A minibinder against Enterococcus replication initiator protein A

The target, from Enterococcus replication initiator protein A: MLKNKFKATDVLAQATFHMPKLLFIKSSKYYSMSAQAKYAYSLLNEYLEEALIEKRIDEKKQVYISYTNQELAILLNVSEEEIEEIKNELEDYDLLTIEFGRIYLKELIATIEDVHSYQYQNSFLIHGQDEV

The starting binder, of 85 residues: MSEEVLEKFKKHQSELFDLIEGFNELLELPGLDELKEPIIFPFKSSKGEREAIVSKKGNSHIIKDNKLKISLIIEPDFLSITPLQ

The site combines an exposed strand with a neighbouring helical surface. Binder D77, L79 and I81 form backbone hydrogen bonds with target K21, M19 and F17, pairing the binder's fifth strand with that of the target. Alongside, the binder's second helix sets I20 among target M19, F24, A35 and Y39. Binder L16 and F17 also meet target Y39, while binder F23 and L27 cover target F24. At the rim, binder K10 and Q13 hydrogen-bond to the target segment from I74 to N77.

All structures and binding outcomes here are computational predictions, and none has been measured. Each variant is made from the best design so far, called the parent, and compared with it.

1. By the model's reckoning, the L27Q variant is a weaker binder than the parent. L27, on the second helix, rests against target F24, and a polar amide is presumably a poorer partner for that ring. The variant cannot be placed reliably on the target, so its contacts are unknown. Leucine stays.

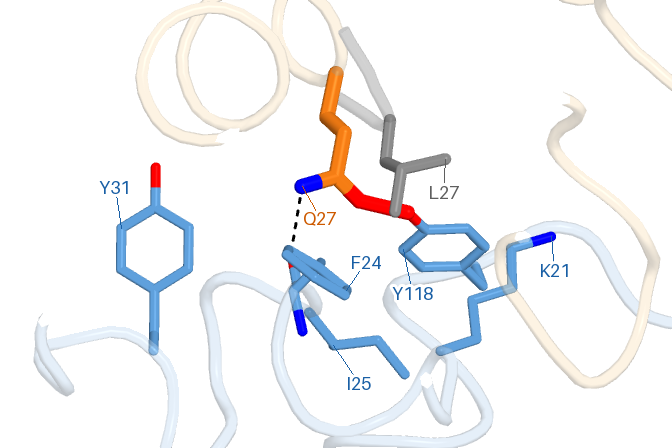
L27Q near target K21, F24 and Y31, with the old side chain in gray, the new one in orange and target residues in blue. In every panel, a dashed line is a polar contact in that particular model; a bond that most other predictions lack is treated as absent in the text.

2. E28K/D33E/D77E/F78Y yields a binder predicted to grip the target less firmly than the parent. In the parent, E28 lies against target K26, F78 against target H18, and D77 pairs with target K21; D33 is marginal. Lysine at 28 could repel target K26, but with four swaps and no dependable structure the cause is uncertain. None is kept.

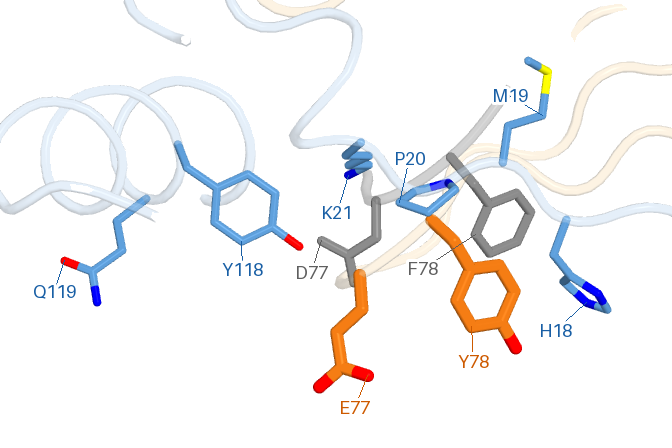
D77E and F78Y beside target H18, P20, K21 and Y118.

3. L6Y is predicted to impair binding. L6, on the first helix, only grazes target L75, yet with tyrosine the model finds no convincing arrangement of the complex. So slight a contact does not explain the loss, and the swap is dropped.

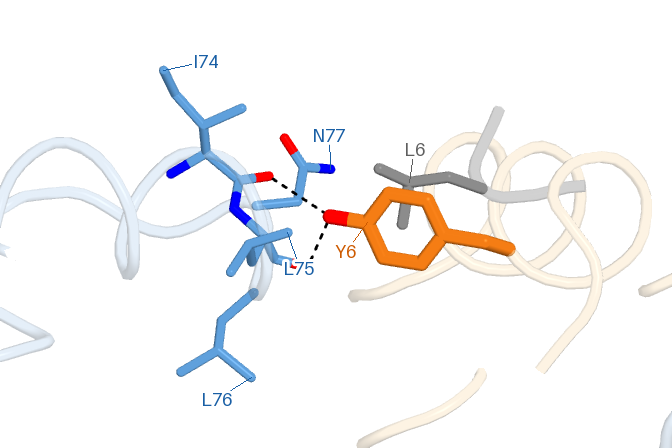
L6Y with target I74, L75, L76 and N77.

4. With L6W/F23W/S80L/T82M, the binder ranks below the parent in predicted binding. All four side chains grow. F23 already sits against target F24, methionine lacks the hydroxyl with which T82 can bond to target T16, and L6 and S80 have little contact. Crowding is plausible, but no trustworthy bound structure emerges to show it. The parent stands.

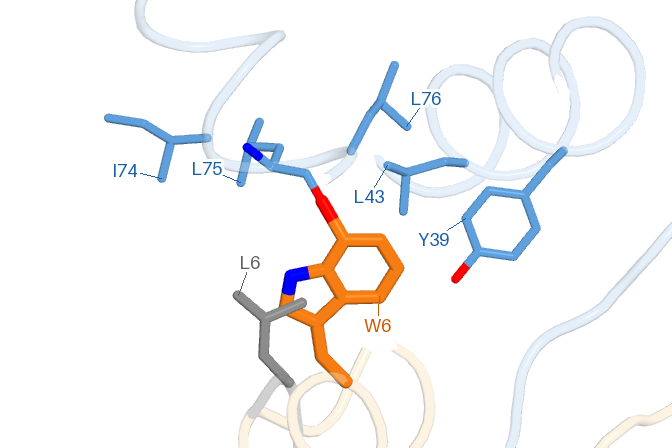
L6W with target Y39, L43 and L75.

5. The modelled interaction of the I73E variant gains strength over the parent. Position 73 lies on the binder's fourth strand, where neither isoleucine nor glutamate keeps a contact with the target, so the interface offers no direct explanation. I73E is carried forward.

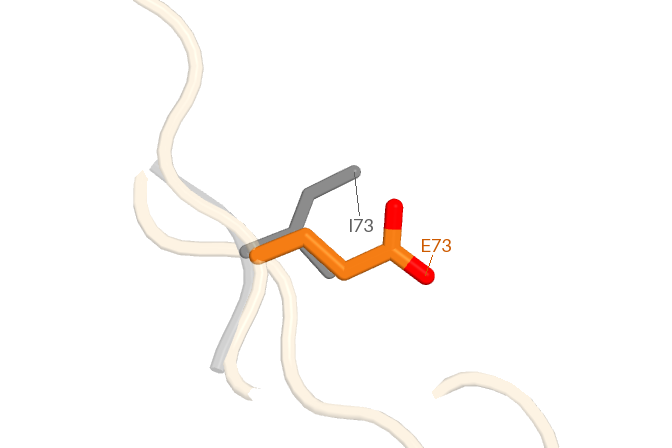
I73E, with no target residue close enough to be drawn.

6. The K10I variant is computed to be a much stronger binder than the parent. K10, on the first helix, hydrogen-bonds to the backbone of target I74 and lies along target L75 and N77. Isoleucine keeps only the contact with N77 and adds a hydrogen bond to it through its own backbone. The helix may sit better as a result, though this hardly accounts for so large a gain. The variant becomes the parent.

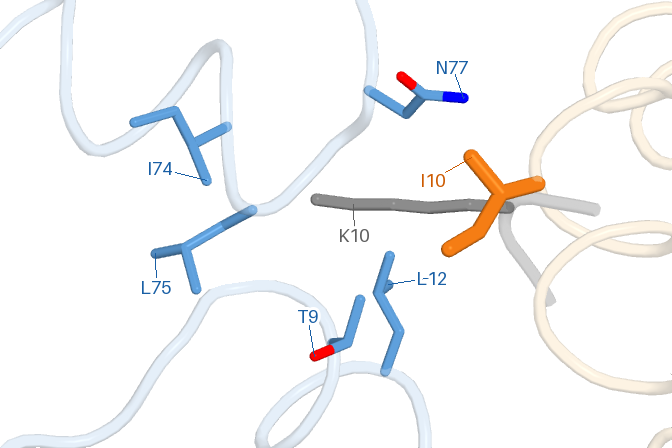
K10I near target I74, L75 and N77.

7. P76E yields a binder expected to hold the target far less firmly than the parent. Both residues bond to target Y118 through their backbone, in the loop before the fifth strand, but the binder shifts on the target. Proline restricts backbone rotation, which may help position this particular parent. It is retained.

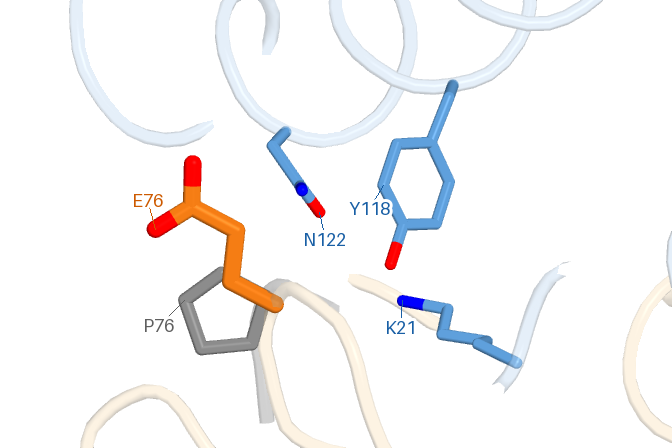
P76E with target K21, Y118 and N122.

8. I10K/N24G/E34K is predicted to improve binding. The restored K10 recovers its bond to target I74. Glycine at 24, on the second helix, gives up hydrogen bonds to target Y31 and K38, while loop position 34 stays out of contact. Elsewhere, binder M1 settles on target F17 and L43, and binder L6 on L43, although binder L27 loosens from target F24 and binder T82 loses its bond to target T16. The new nonpolar contacts may outweigh the losses, but no single swap can take the credit. All three pass into the parent.

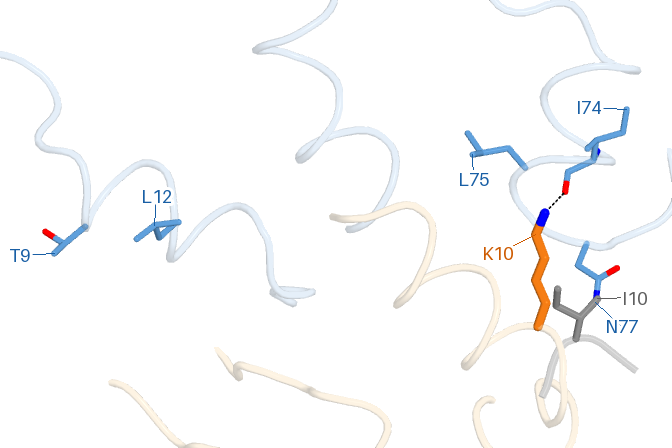
I10K near target I74, L75 and N77.

9. With E25D, the binder is expected to rank alongside the parent. E25, on the second helix, just brushes target Y31, whereas aspartate forms a salt bridge with target K26. Binder L27 gains contact with target K21, and binder E21 leaves target A35. Exposed ion pairs often repay little more than the cost of shedding water, which may apply here. E25 stays.

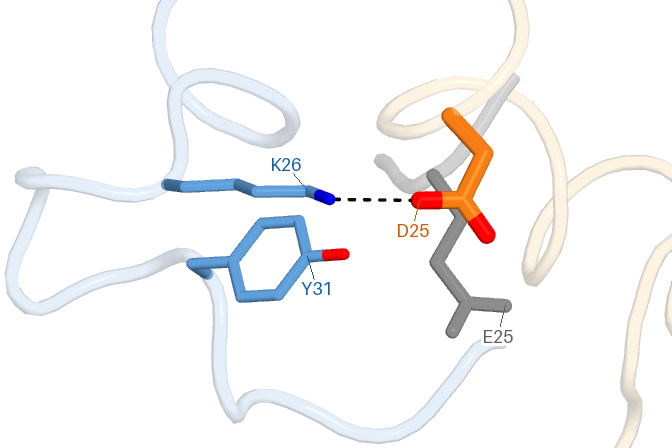
E25D beside target K26 and Y31.

10. The predicted interaction of the L79F variant loses strength against the parent. On the fifth strand, phenylalanine preserves the backbone pairing with target M19 and the contact with target F24, and also reaches target K21. The added contact brings no benefit, perhaps because a rigid ring fits this space less comfortably than leucine. L79 remains.

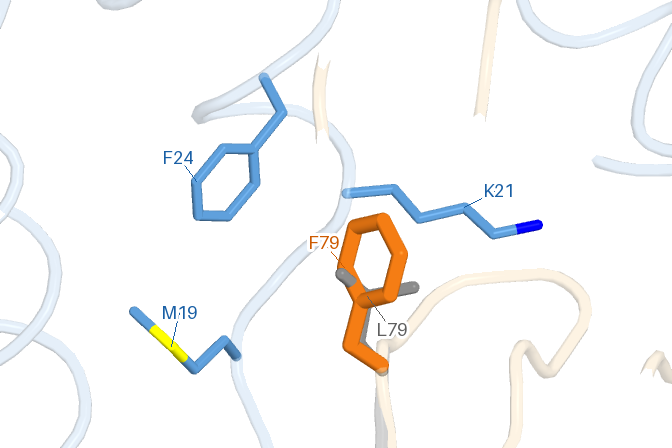
L79F among target M19, K21 and F24.

11. By the model's estimate, K10P/F17Q/D77N/I81L makes a weaker binder than the parent. P10 loses the bond to target I74 and may distort the first helix. Q17 no longer reaches target A35, N77 trades a bond to target Y118 for contact with target Y120, and L81 keeps its strand pairing but stops packing against target F17. The binder shifts, leaving target L43 and picking up target E46 and Y47. The causes cannot be separated, and the set is discarded.

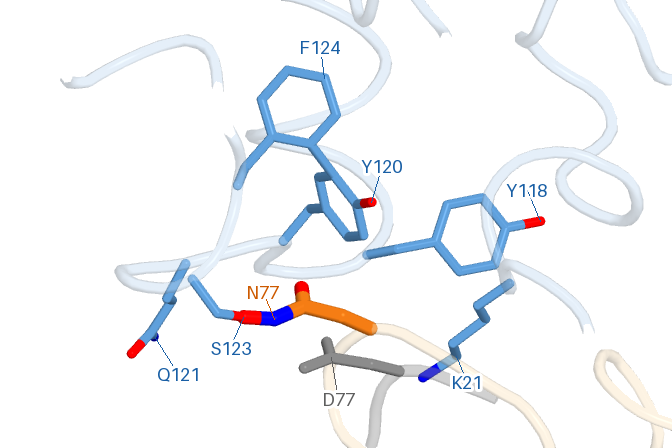
D77N with target K21, Y118 and Y120.

12. E25Y/L27Y/D33Y/D77Y yields a binder with a far looser predicted grip than the parent. Y25 remains marginal, but Y27 meets target K21 and Q121, Y33 meets target L125, and Y77 leans on target Y118 in place of a hydrogen bond. Binder M1 loses target L43. These contacts do not readily explain so large a decline, and none of the tyrosines is kept.

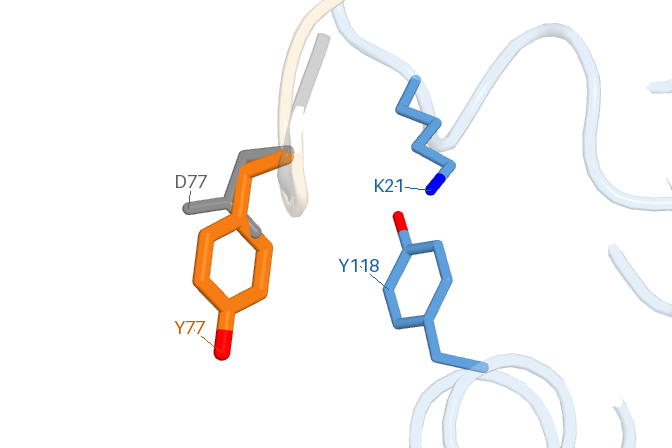
D77Y beside target K21 and Y118.

13. P76E, made on the present parent, is predicted to make no appreciable difference to binding. The backbone bond to target Y118 again survives. The swap was very costly in variant 7, where the binder shifted and the parent differed at positions 10, 24 and 34, so its effect appears to depend on context. Proline stays.

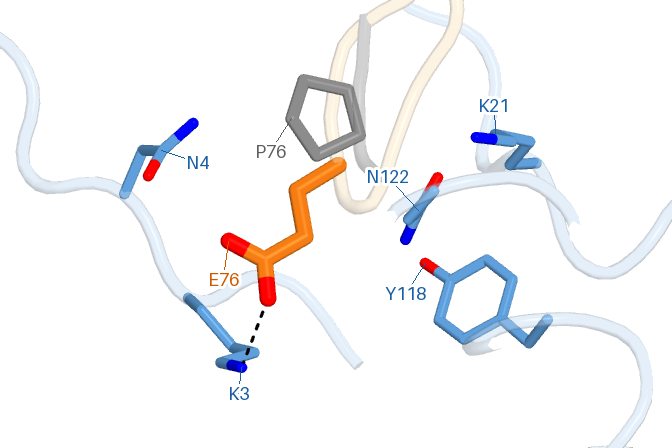
P76E with target K3, N4, K21, Y118 and N122.

14. With F17Y, the binder ranks level with the parent in computed binding. Either ring projects from the second helix onto target A35, Q36 and Y39. The added hydroxyl finds no hydrogen-bond partner on the target, consistent with a neutral swap. The parent is unchanged.

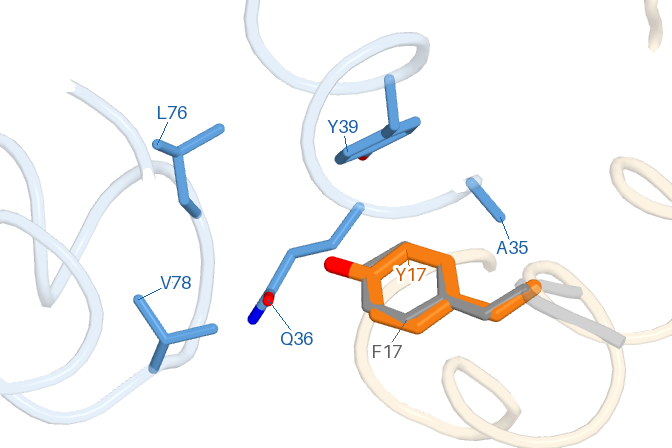
Binder F17Y against target A35, Q36 and Y39.

15. The computed interaction of the L6F/F17L/E75M variant keeps about the strength of the parent. L17 covers the same target A35, Q36 and Y39, suggesting that this patch does not require a ring. Position 6 moves from target L43 to target L12 and A13, and position 75 loses its backbone bond to target K21. Binder T82 gains contacts while binder M1 and K10 lose some, so the effects may cancel. The swaps are not kept.

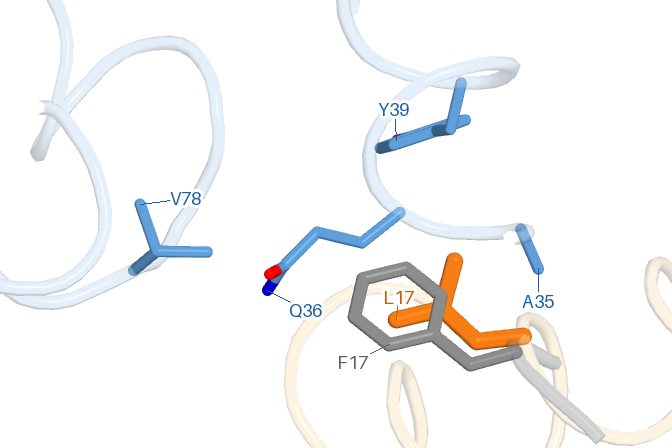
Binder F17L with target A35, Q36, Y39 and V78.

16. By the model's reckoning, the F17Y/L29I/K64E/I70V variant is a stronger binder than the parent. Y17 keeps the ring's contacts, adds target V78 and now hydrogen-bonds to the backbone of target L76. Binder positions 29, 64 and 70, in a loop and two strands, have no lasting target contact before or after. The new bond may help, but F17Y alone was neutral, so the gain seems to need at least one of the other swaps. All four are carried forward.

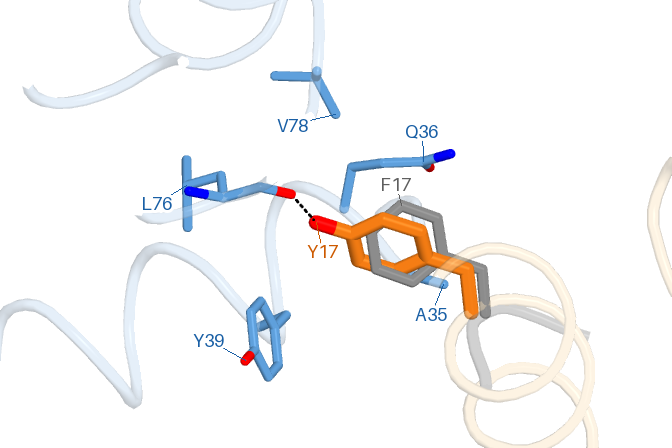
Binder F17Y with target A35, Q36, Y39, L76 and V78.

17. V5L/I20V/D33V yields a binder modelled to grip far less firmly than the parent. At the centre of the interface, V20 still touches target M19, F24 and A35 but, one carbon smaller, misses target Y39. Binder L16 also loses Y39, and binder Y17 its bond to target L76. Position 5 moves from target A15 to T16, while position 33 stays on target L125. An underfilled core is a reasonable inference, though I20V is not tested alone. The parent stands.

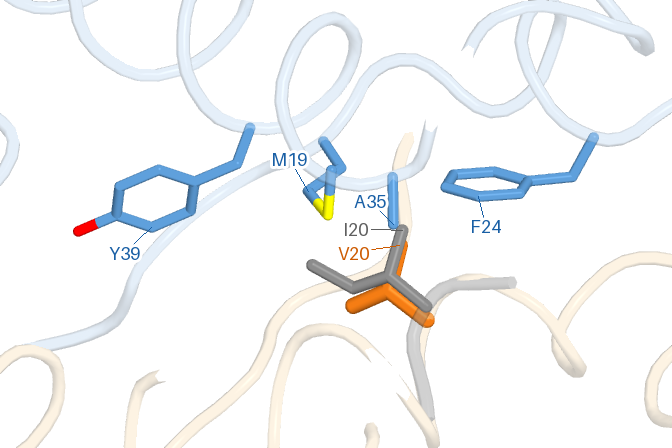
I20V among target M19, F24, A35 and Y39.

18. V5Y is expected to weaken binding. Tyrosine rests on target A15 as valine does, but binder M1 loses target F17 and E46, and binder K10 loses its bond to target I74. The larger ring may displace the first helix, at a cost that a regained bond from binder T82 to target T16 does not cover. Valine stays.

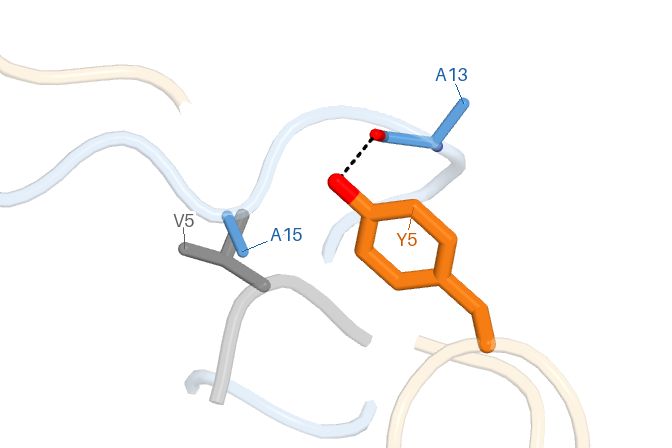
V5Y near target A13 and A15, with the old binder laid onto the new pose.

19. With F23V/E73P/E75S, the binder ranks far below the parent in predicted binding. V23 still touches target F24 but has less surface to offer. P73 gains a backbone bond to target K21 as position 75 loses one, and proline may disturb the fourth strand. Binder Y17 also loses its bond to target L76, and binder L27 its contact with target K21. Any of the swaps could contribute, and none is kept.

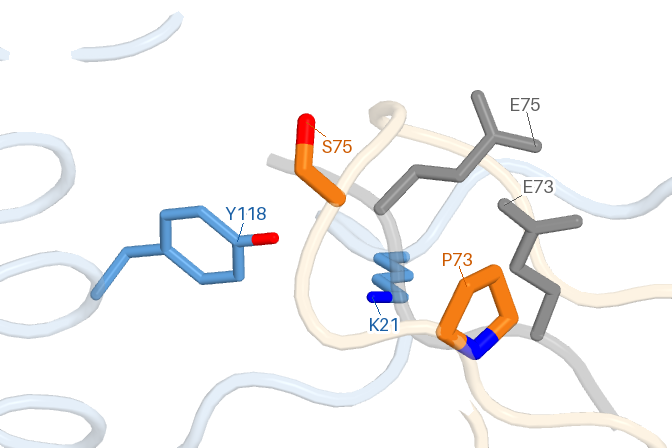
E75S and E73P near target K21 and Y118, with the old binder laid onto the new pose.

The best design is variant 16, which differs from the start by F17Y/N24G/L29I/E34K/K64E/I70V/I73E. Its interface is modelled with confidence, and it is predicted to bind far better than the starting design.

Its sequence: MSEEVLEKFKKHQSELYDLIEGFGELLEIPGLDKLKEPIIFPFKSSKGEREAIVSKKGNSHIIEDNKLKVSLEIEPDFLSITPLQ

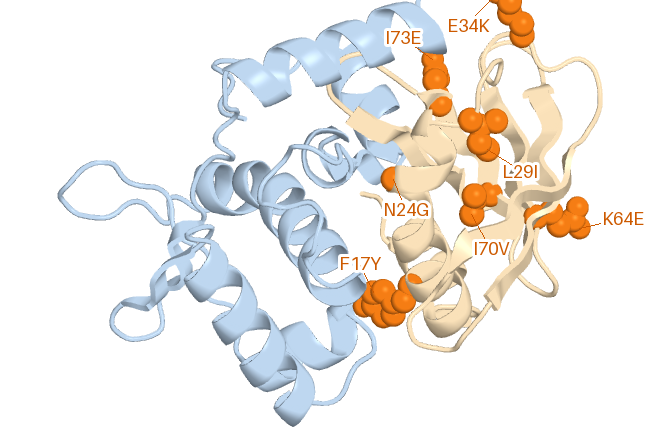
The whole final complex, with the target in pale blue, the binder in pale orange and side chains that differ from the start as orange spheres.

The predictions favor a binder that joins strand pairing to a closely fitted nonpolar helix face. Binder positions 77, 79 and 81 supply backbone bonds to target K21, M19 and F17, with aliphatic side chains at 79 and 81 and leucine preferred to phenylalanine at 79. On the helix, the favored set is L16, I20, F23 and L27, around target M19, F24 and Y39, although the evidence for 20 and 23 comes from combined swaps and 16 is never varied. Binder position 17 accepts a large hydrophobic residue, and tyrosine can add a bond to target L76 in a suitable background. At the rim, binder K10 reaches the backbone of target I74, though isoleucine also serves well, and the binder loop from 75 to 77 holds target K21 and Y118.

The predictions disfavor glutamine at binder position 27, tyrosine at 5 or 6, and combinations that shrink 20 or 23 or load the rim with aromatic rings. Added contacts alone are a poor guide to predicted strength: positions away from the target can matter, and the same swap can fare differently in different parents.